Designing a minibinder for a MerR family regulator

Let's begin with the surface our binder covers. The target is a MerR family transcriptional regulator from Frankiaceae, possibly just one domain of it. The patch centres on a helix bearing small side chains, tyrosines and arginines, with more arginines on the strands and loop nearby. Our binder has 69 residues and lays its second, third and fourth helices across this patch.

The target sequence is: MRPVDEELVPIDEVARRVGLRASAIRYYEQRGLIAPAVRSAGRRWYRPAEIRRLAVIRYWQRSALMSLDDIADLLAGRPDPTWARVIETQIESLQAKADRLRAARALLEHTLEHHRDAPPDGCPHYEQLIWTSEGHAGHHDEQR

The starting binder is: SSDSEVVERAIEAFEKFLENENDPDKAEEALDALYDVIERSGLDDEEKEQAAEFISDDAFERVLERAES

Computed backbone of the complex, before any changes:
Amino acid sequence: MRPVDEELVPIDEVARRVGLRASAIRYYEQRGLIAPAVRSAGRRWYRPAEIRRLAVIRYWQRSALMSLDDIADLLAGRPDPTWARVIETQIESLQAKADRLRAARALLEHTLEHHRDAPPDGCPHYEQLIWTSEGHAGHHDEQR
Amino acid sequence: SSDSEVVERAIEAFEKFLENENDPDKAEEALDALYDVIERSGLDDEEKEQAAEFISDDAFERVLERAES
């Protein structure tokens, strides 16, 4: 395979192939994650290597819910410990989010149990909760 | 939020500017300016990414088409 013979693909077709919007691809370029292989008359063109890189960006973003800054660190190609550190940090972040979602679900289930037929207007517990920075359902009963 | 409204207005202004623009270089300069507004906003990273994804694909493509004719 020779660089001159590689397929050049315009941004709108790349977007369709990878399942991204062209605006997202331009924004990834702005963030320094990707560059087109060629610009001609203002139009962006990509080769297989760039298309693969976009697919990798989409994979980490959607499958692991990673930020673009973290994806940039992964794409920098530095070996352990930077690679592992990024993954470990995201695992911890996702665990914290899962805990908050669990607490929010429990709050809603509790609300239905006590206020199924009408909003909790006038409920003393509800009045206390809306004026505090954190609701009781947001506290985890986990051991320290 | 007020930052979200500022960014939305900036996107609208960008797209309006592009409606009659024939010069791809000026379109790119306008896009860079829009990205500066997004990046300087108080939005978090996820909100910034979402805002950037709402920028019209069609507006930029139409500038390129006009430049070719």

Every structure and every change in binding here is computed, and none is measured. Each design makes one or more swaps in the binder and is compared with the current lead, which at first is the starting sequence.

Design 1. Given E28N+E49P+E53K+E68A, the variant is expected to fall far short of the current lead in binding. It has no reliable pose, so we can only look at what is removed. The binder's Glu28 formed salt bridges with target Arg39 and Arg44, and its Glu68 with target Arg43. Its Glu49 lay against target Tyr27, and its Glu53 against target Ala24. Losing acids beside so many arginines could hurt, as could a proline in the third helix, but we can't separate these effects.

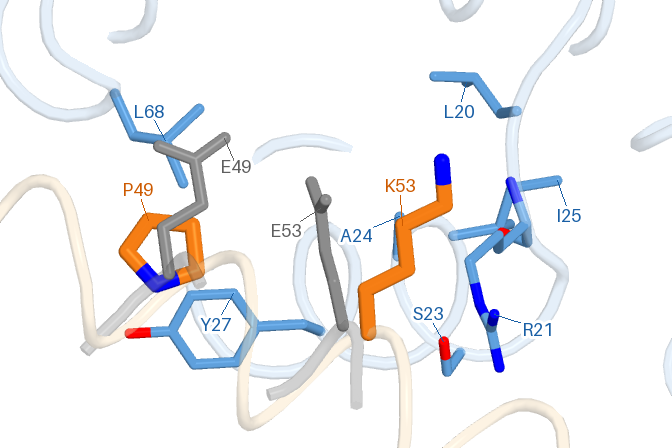
E49P+E53K laid onto the earlier pose near target Arg21, Ala24 and Tyr27, with old side chains gray, new ones orange and target residues blue. The close-ups each come from a single predicted structure, whose polar contacts are dashed; some don't hold up in repeat predictions, and the text doesn't count them.

Design 2. After F60Y, the predicted affinity is about the same. Either ring, on the binder's fourth helix, rests against target Arg26, and the added hydroxyl finds no evident partner. The current lead stays.

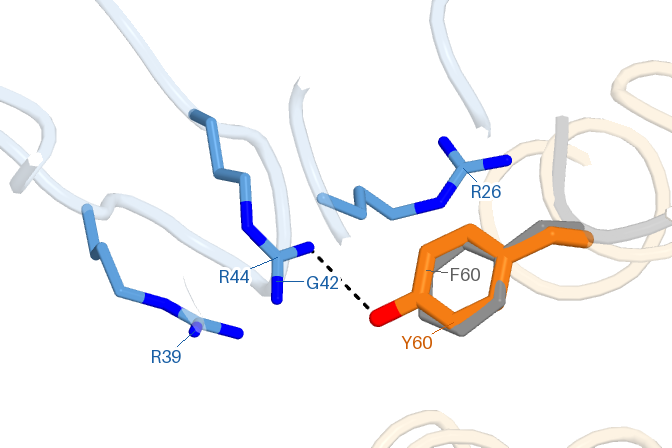
F60Y beside target Arg26, Arg39, Gly42 and Arg44.

Design 3. The E53D variant is predicted to be a much weaker binder than the current lead. It finds no dependable pose. The binder's Glu53 touched target Ala24 and hydrogen-bonded through its backbone to target Arg21 and Ser23. Aspartate keeps both the charge and the backbone, so those contacts don't fully explain the drop. Perhaps the extra reach of glutamate matters.

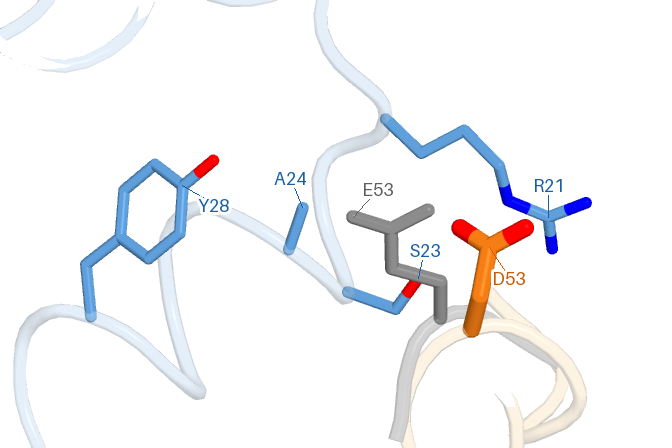
E53D near target Arg21, Ser23, Ala24 and Tyr28.

Design 4. Given Y35Q+E39A+E49R+E53F, we expect binding to fall well below that of the current lead. Again the placement is uncertain. The binder's Tyr35 covered target Arg26, Tyr27 and Gln30, while its Glu39 and Glu49 also met that tyrosine. So the swaps disturb much of what surrounds target Tyr27, and they remove Glu53 from the binder too. No single one can take the blame.

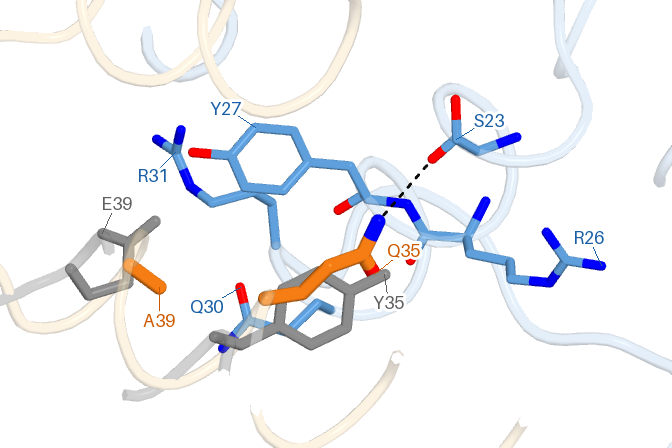
Y35Q+E39A near target Arg26, Tyr27, Gln30 and Arg31.

Design 5. After S69A, the computed affinity is essentially unchanged. This is the binder's last residue, and it has no lasting contact with the target in either form. Elsewhere, binder Asp57 loses a hydrogen bond to the backbone of target Ala22, at no apparent cost. We leave the swap behind.

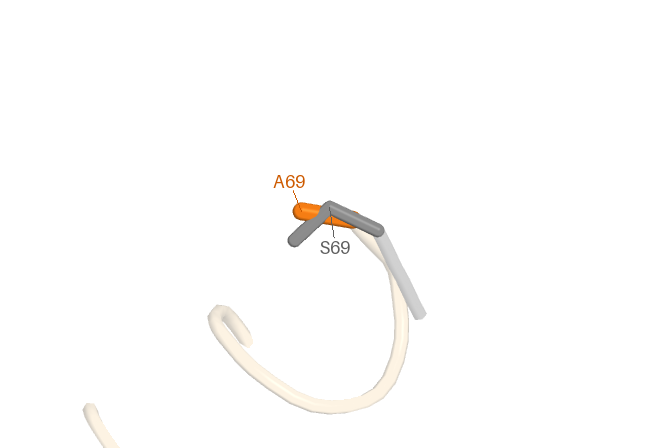
S69A, with no target residue close enough to be drawn.

Design 6. The A52L variant is modelled as a stronger binder than the current lead. On the binder's third helix, Ala52 touched only target Tyr27. Leucine keeps that contact, reaches target Ala24, and gains a hydrogen bond from its backbone to target Ser23. The neighbours adjust as well: binder Leu31 now meets target Arg26, and binder Glu39 meets target Arg31. The larger nonpolar group probably fills space that alanine left empty. This becomes the current lead.

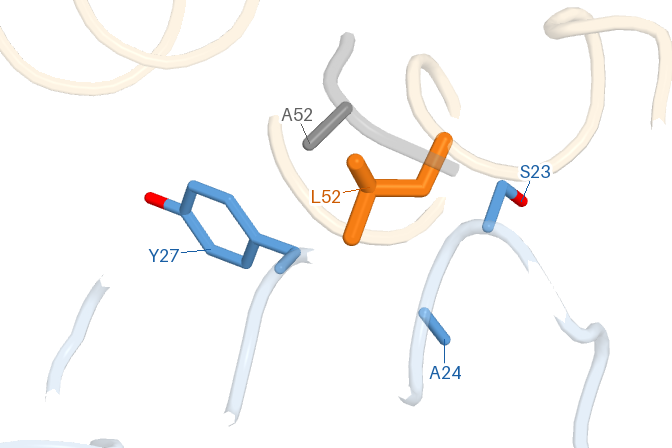
A52L beside target Ser23, Ala24 and Tyr27.

Design 7. Given E39N, the variant is expected to surpass the current lead in binding. On the binder's second helix, Glu39 had a salt bridge with target Arg31. Asparagine still lies against that arginine, but offers a hydrogen bond instead. Why should giving up a charge pair help? The contacts don't settle it, though a short, neutral amide may fit here more easily. We carry Asn39 forward in the binder.

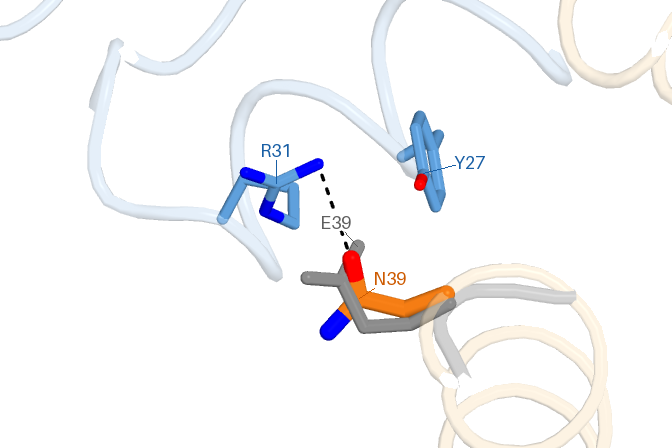
E39N beside target Tyr27 and Arg31.

Design 8. After E61Q, the predicted affinity is lower. The binder's Glu61, on the fourth helix, sits close to the like charge of target Asp12 but forms a salt bridge with target Arg43. Glutamine only grazes both. The attraction seems to be worth more than the repulsion costs, and the glutamate stays.

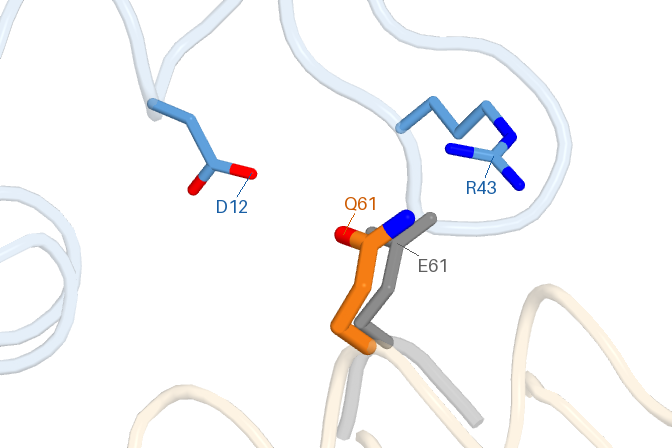
E61Q near target Asp12 and Arg43.

Design 9. The D57V variant is computed to be a far weaker binder than the current lead. It has no convincing pose. The binder's Asp57, also on the fourth helix, formed a salt bridge with target Arg21 and hydrogen bonds to the backbone of target Ala22 and Ser23. Backbone NH groups at the start of a helix are natural partners for a carboxylate. Valine can offer neither interaction, so this swap probably removes an anchor.

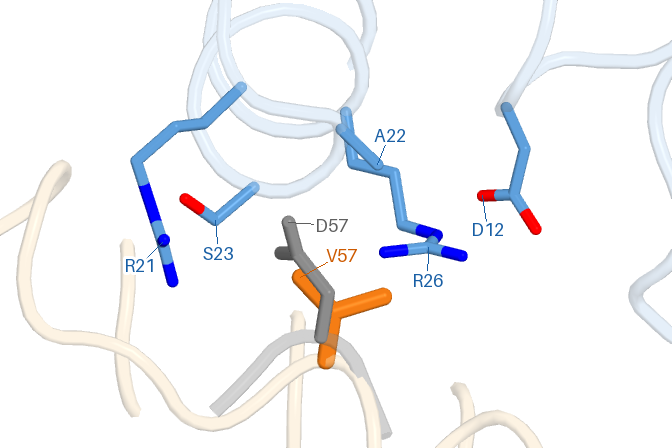
D57V laid onto the earlier pose near target Arg21, Ala22, Ser23 and Arg26.

Design 10. Given L52V, the variant is expected to roughly equal the current lead in binding. Valine keeps the backbone hydrogen bond to target Ser23 and sits against that serine, Ala24 and Tyr27. Meanwhile, binder Asn39 trades target Arg31 for Gln30. Either branched side chain appears to fill the space, and the current lead keeps its leucine.

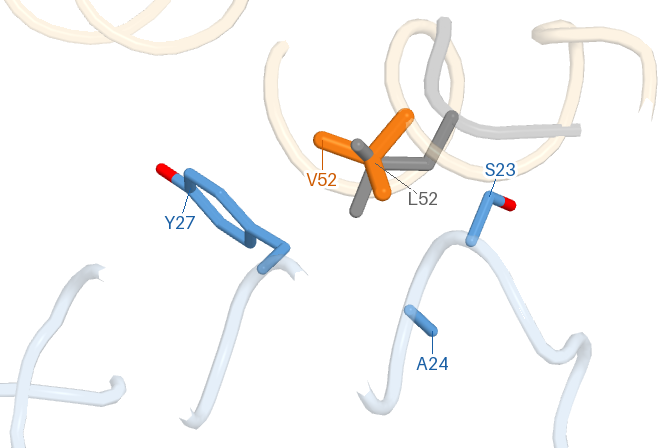
L52V beside target Ser23, Ala24 and Tyr27.

Design 11. After D45N, the modelled affinity is about the same. Acid and amide alike, on the binder's third helix, lean on target Ser67. The charge seems to matter little here, and the swap isn't kept.

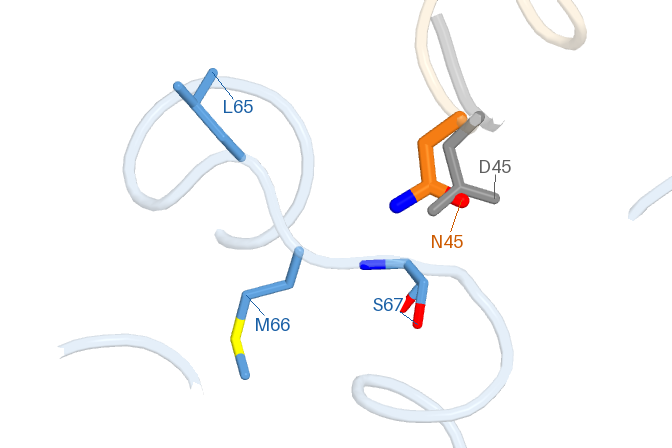
D45N near target Leu65, Met66 and Ser67.

Design 12. The D36T+E49D+E53Q+L64Q variant is predicted to bind much more weakly than the current lead. Binder Thr36 preserves a hydrogen bond to target Gln30, but binder Asp49 loses what little contact glutamate had. Binder Gln53 still touches target Arg21, though without the salt bridge. And where binder Leu64 lay against target Gly42 and Arg43, glutamine only brushes them. The lost charge pair and the looser packing are both plausible causes.

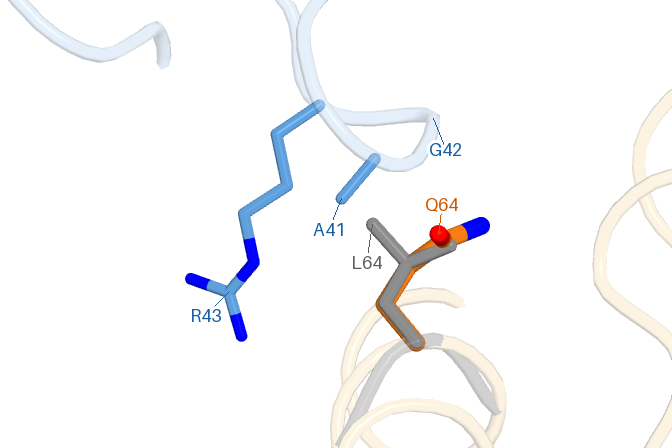
L64Q near target Ala41, Gly42 and Arg43.

Design 13. Given P24K, the variant is expected to fall short of the current lead in binding. Both residues, early in the binder's second helix, touch target Ala41, so the contacts offer no clear reason. Proline may steady the start of that helix, or lysine's positive charge may be unwelcome near the target's arginines. The proline stays.

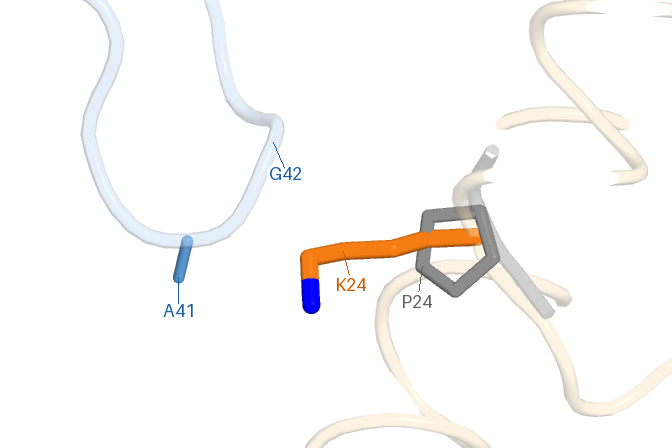
P24K beside target Ala41 and Gly42.

Design 14. After Y35F+E49F+L52V+F60Y, the predicted affinity is higher. Binder Glu49 hardly reached target Gln61, whereas phenylalanine lies against target Ala24, Tyr27, Tyr28 and Gln61. Binder Phe35 gives up a hydrogen bond to the backbone of target Ser23 but still covers Arg26, Tyr27 and Gln30. Binder Val52 stays on target Tyr27, and binder Tyr60 on target Arg26. Those last two swaps each changed little in earlier designs, which makes the new aromatic packing a tempting explanation, but nothing isolates it. All four go into the current lead.

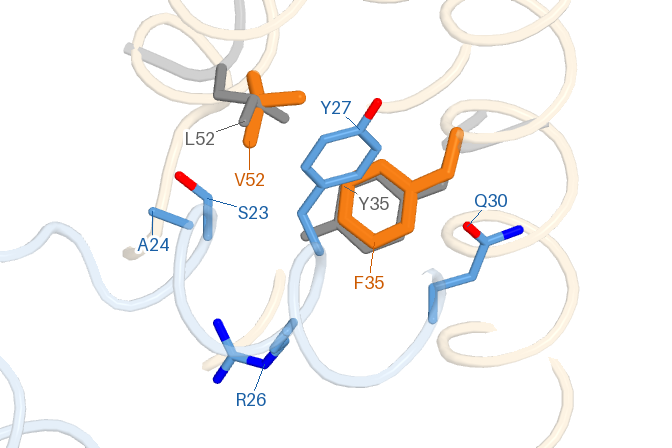
Y35F+L52V near target Ser23, Ala24, Arg26, Tyr27 and Gln30.

Design 15. The V52M variant is modelled as a far weaker binder than the current lead. Methionine still touches target Tyr27, but the packing and the backbone hydrogen bond to target Ser23 are gone. Binder Phe49 comes off target Ala24, and binder Glu61 loses its salt bridge with target Arg43. New salt bridges to target Arg26 don't compensate. Since leucine and valine both suit this spot, methionine's longer, unbranched chain probably pushes the binder out of position. We keep valine.

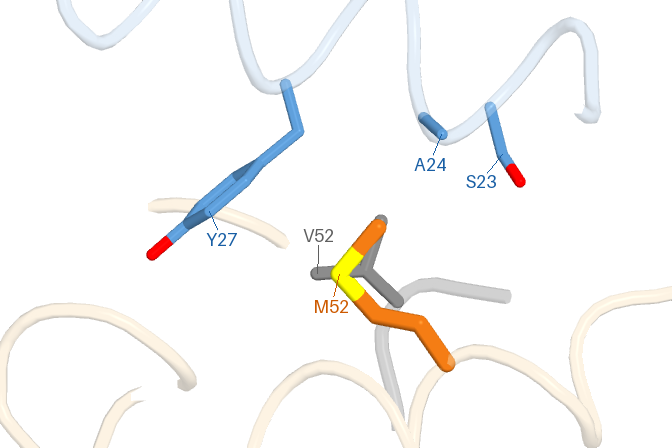
V52M beside target Ser23, Ala24 and Tyr27.

Design 16. Given D32Q, the variant is expected to match the current lead in binding, more or less. On the binder's second helix, aspartate only skimmed target Gln30, and the longer glutamine settles against it. That closer contact brings no clear benefit, so the current lead stands.

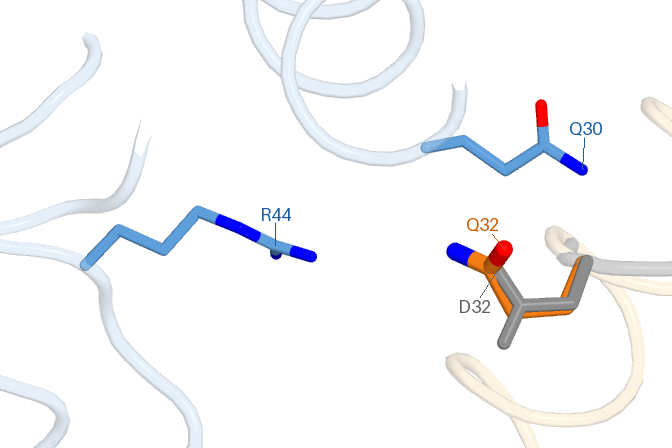
D32Q near target Gln30 and Arg44.

Design 17. After N39Q+K48S+E53D+I55T, the computed affinity is far lower. No trustworthy pose emerges. In the current lead, binder Asn39 hydrogen-bonds to target Tyr27 and Gln30, while binder Lys48 scarcely meets that tyrosine. Binder Glu53 and Ile55 hydrogen-bond through their backbones to target Arg21, and the glutamate also pairs with target Arg62. E53D was very costly alone, so it is a likely contributor, though the others may add to the loss.

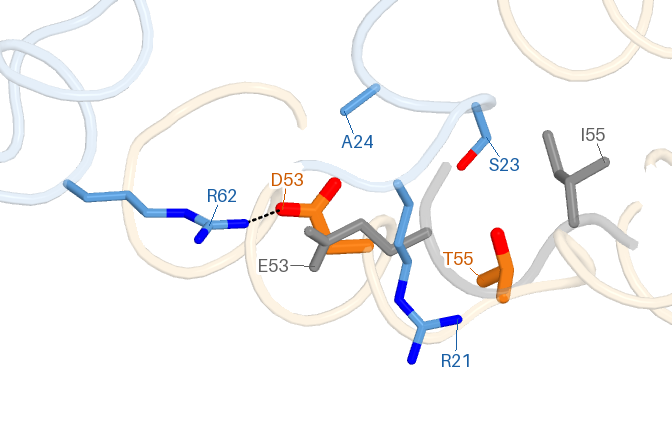
E53D+I55T near target Arg21, Ser23, Ala24 and Arg62.

That leaves design 14 as the best overall. It carries Y35F+E39N+E49F+A52V+F60Y relative to the start and is predicted to bind far better, with a confidently modelled interface.

Its sequence is: SSDSEVVERAIEAFEKFLENENDPDKAEEALDALFDVINRSGLDDEEKFQAVEFISDDAYERVLERAES

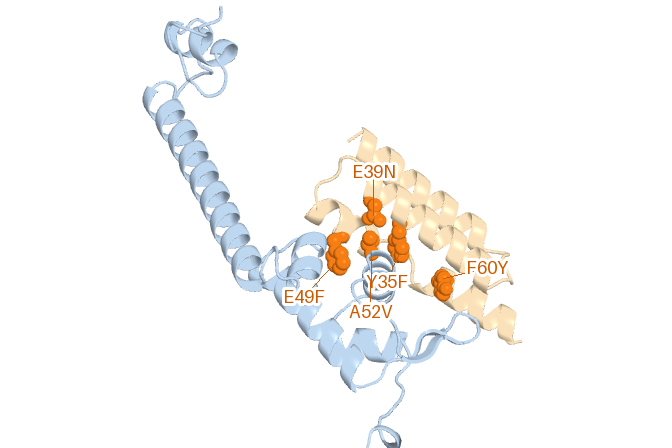
The whole final complex, with the target pale blue, the binder pale orange and the side chains that differ from the start as orange spheres.

So what does this target want? The predictions favor a nonpolar centre against its Ser23, Ala24 and Tyr27. On the binder, that means valine or leucine at position 52, flanked in the best design by phenylalanines at 35 and 49, whose separate contributions remain unknown. Binder position 39 does better with asparagine than glutamate, position 60 accepts phenylalanine or tyrosine, and Leu64 covers the target's Gly42 and Arg43.

Around that centre, the predictions favor well-placed acids on the binder: Asp57 at the start of the target helix, Glu53 by target Arg21 and Arg62, and Glu61 by target Arg43. The binder's Glu28 and Glu68 also pair with arginines, though neither is tested alone. The predictions argue against methionine at binder position 52, lysine in place of its Pro24, shortening its Glu53, and taking the charge from its Asp57 or Glu61.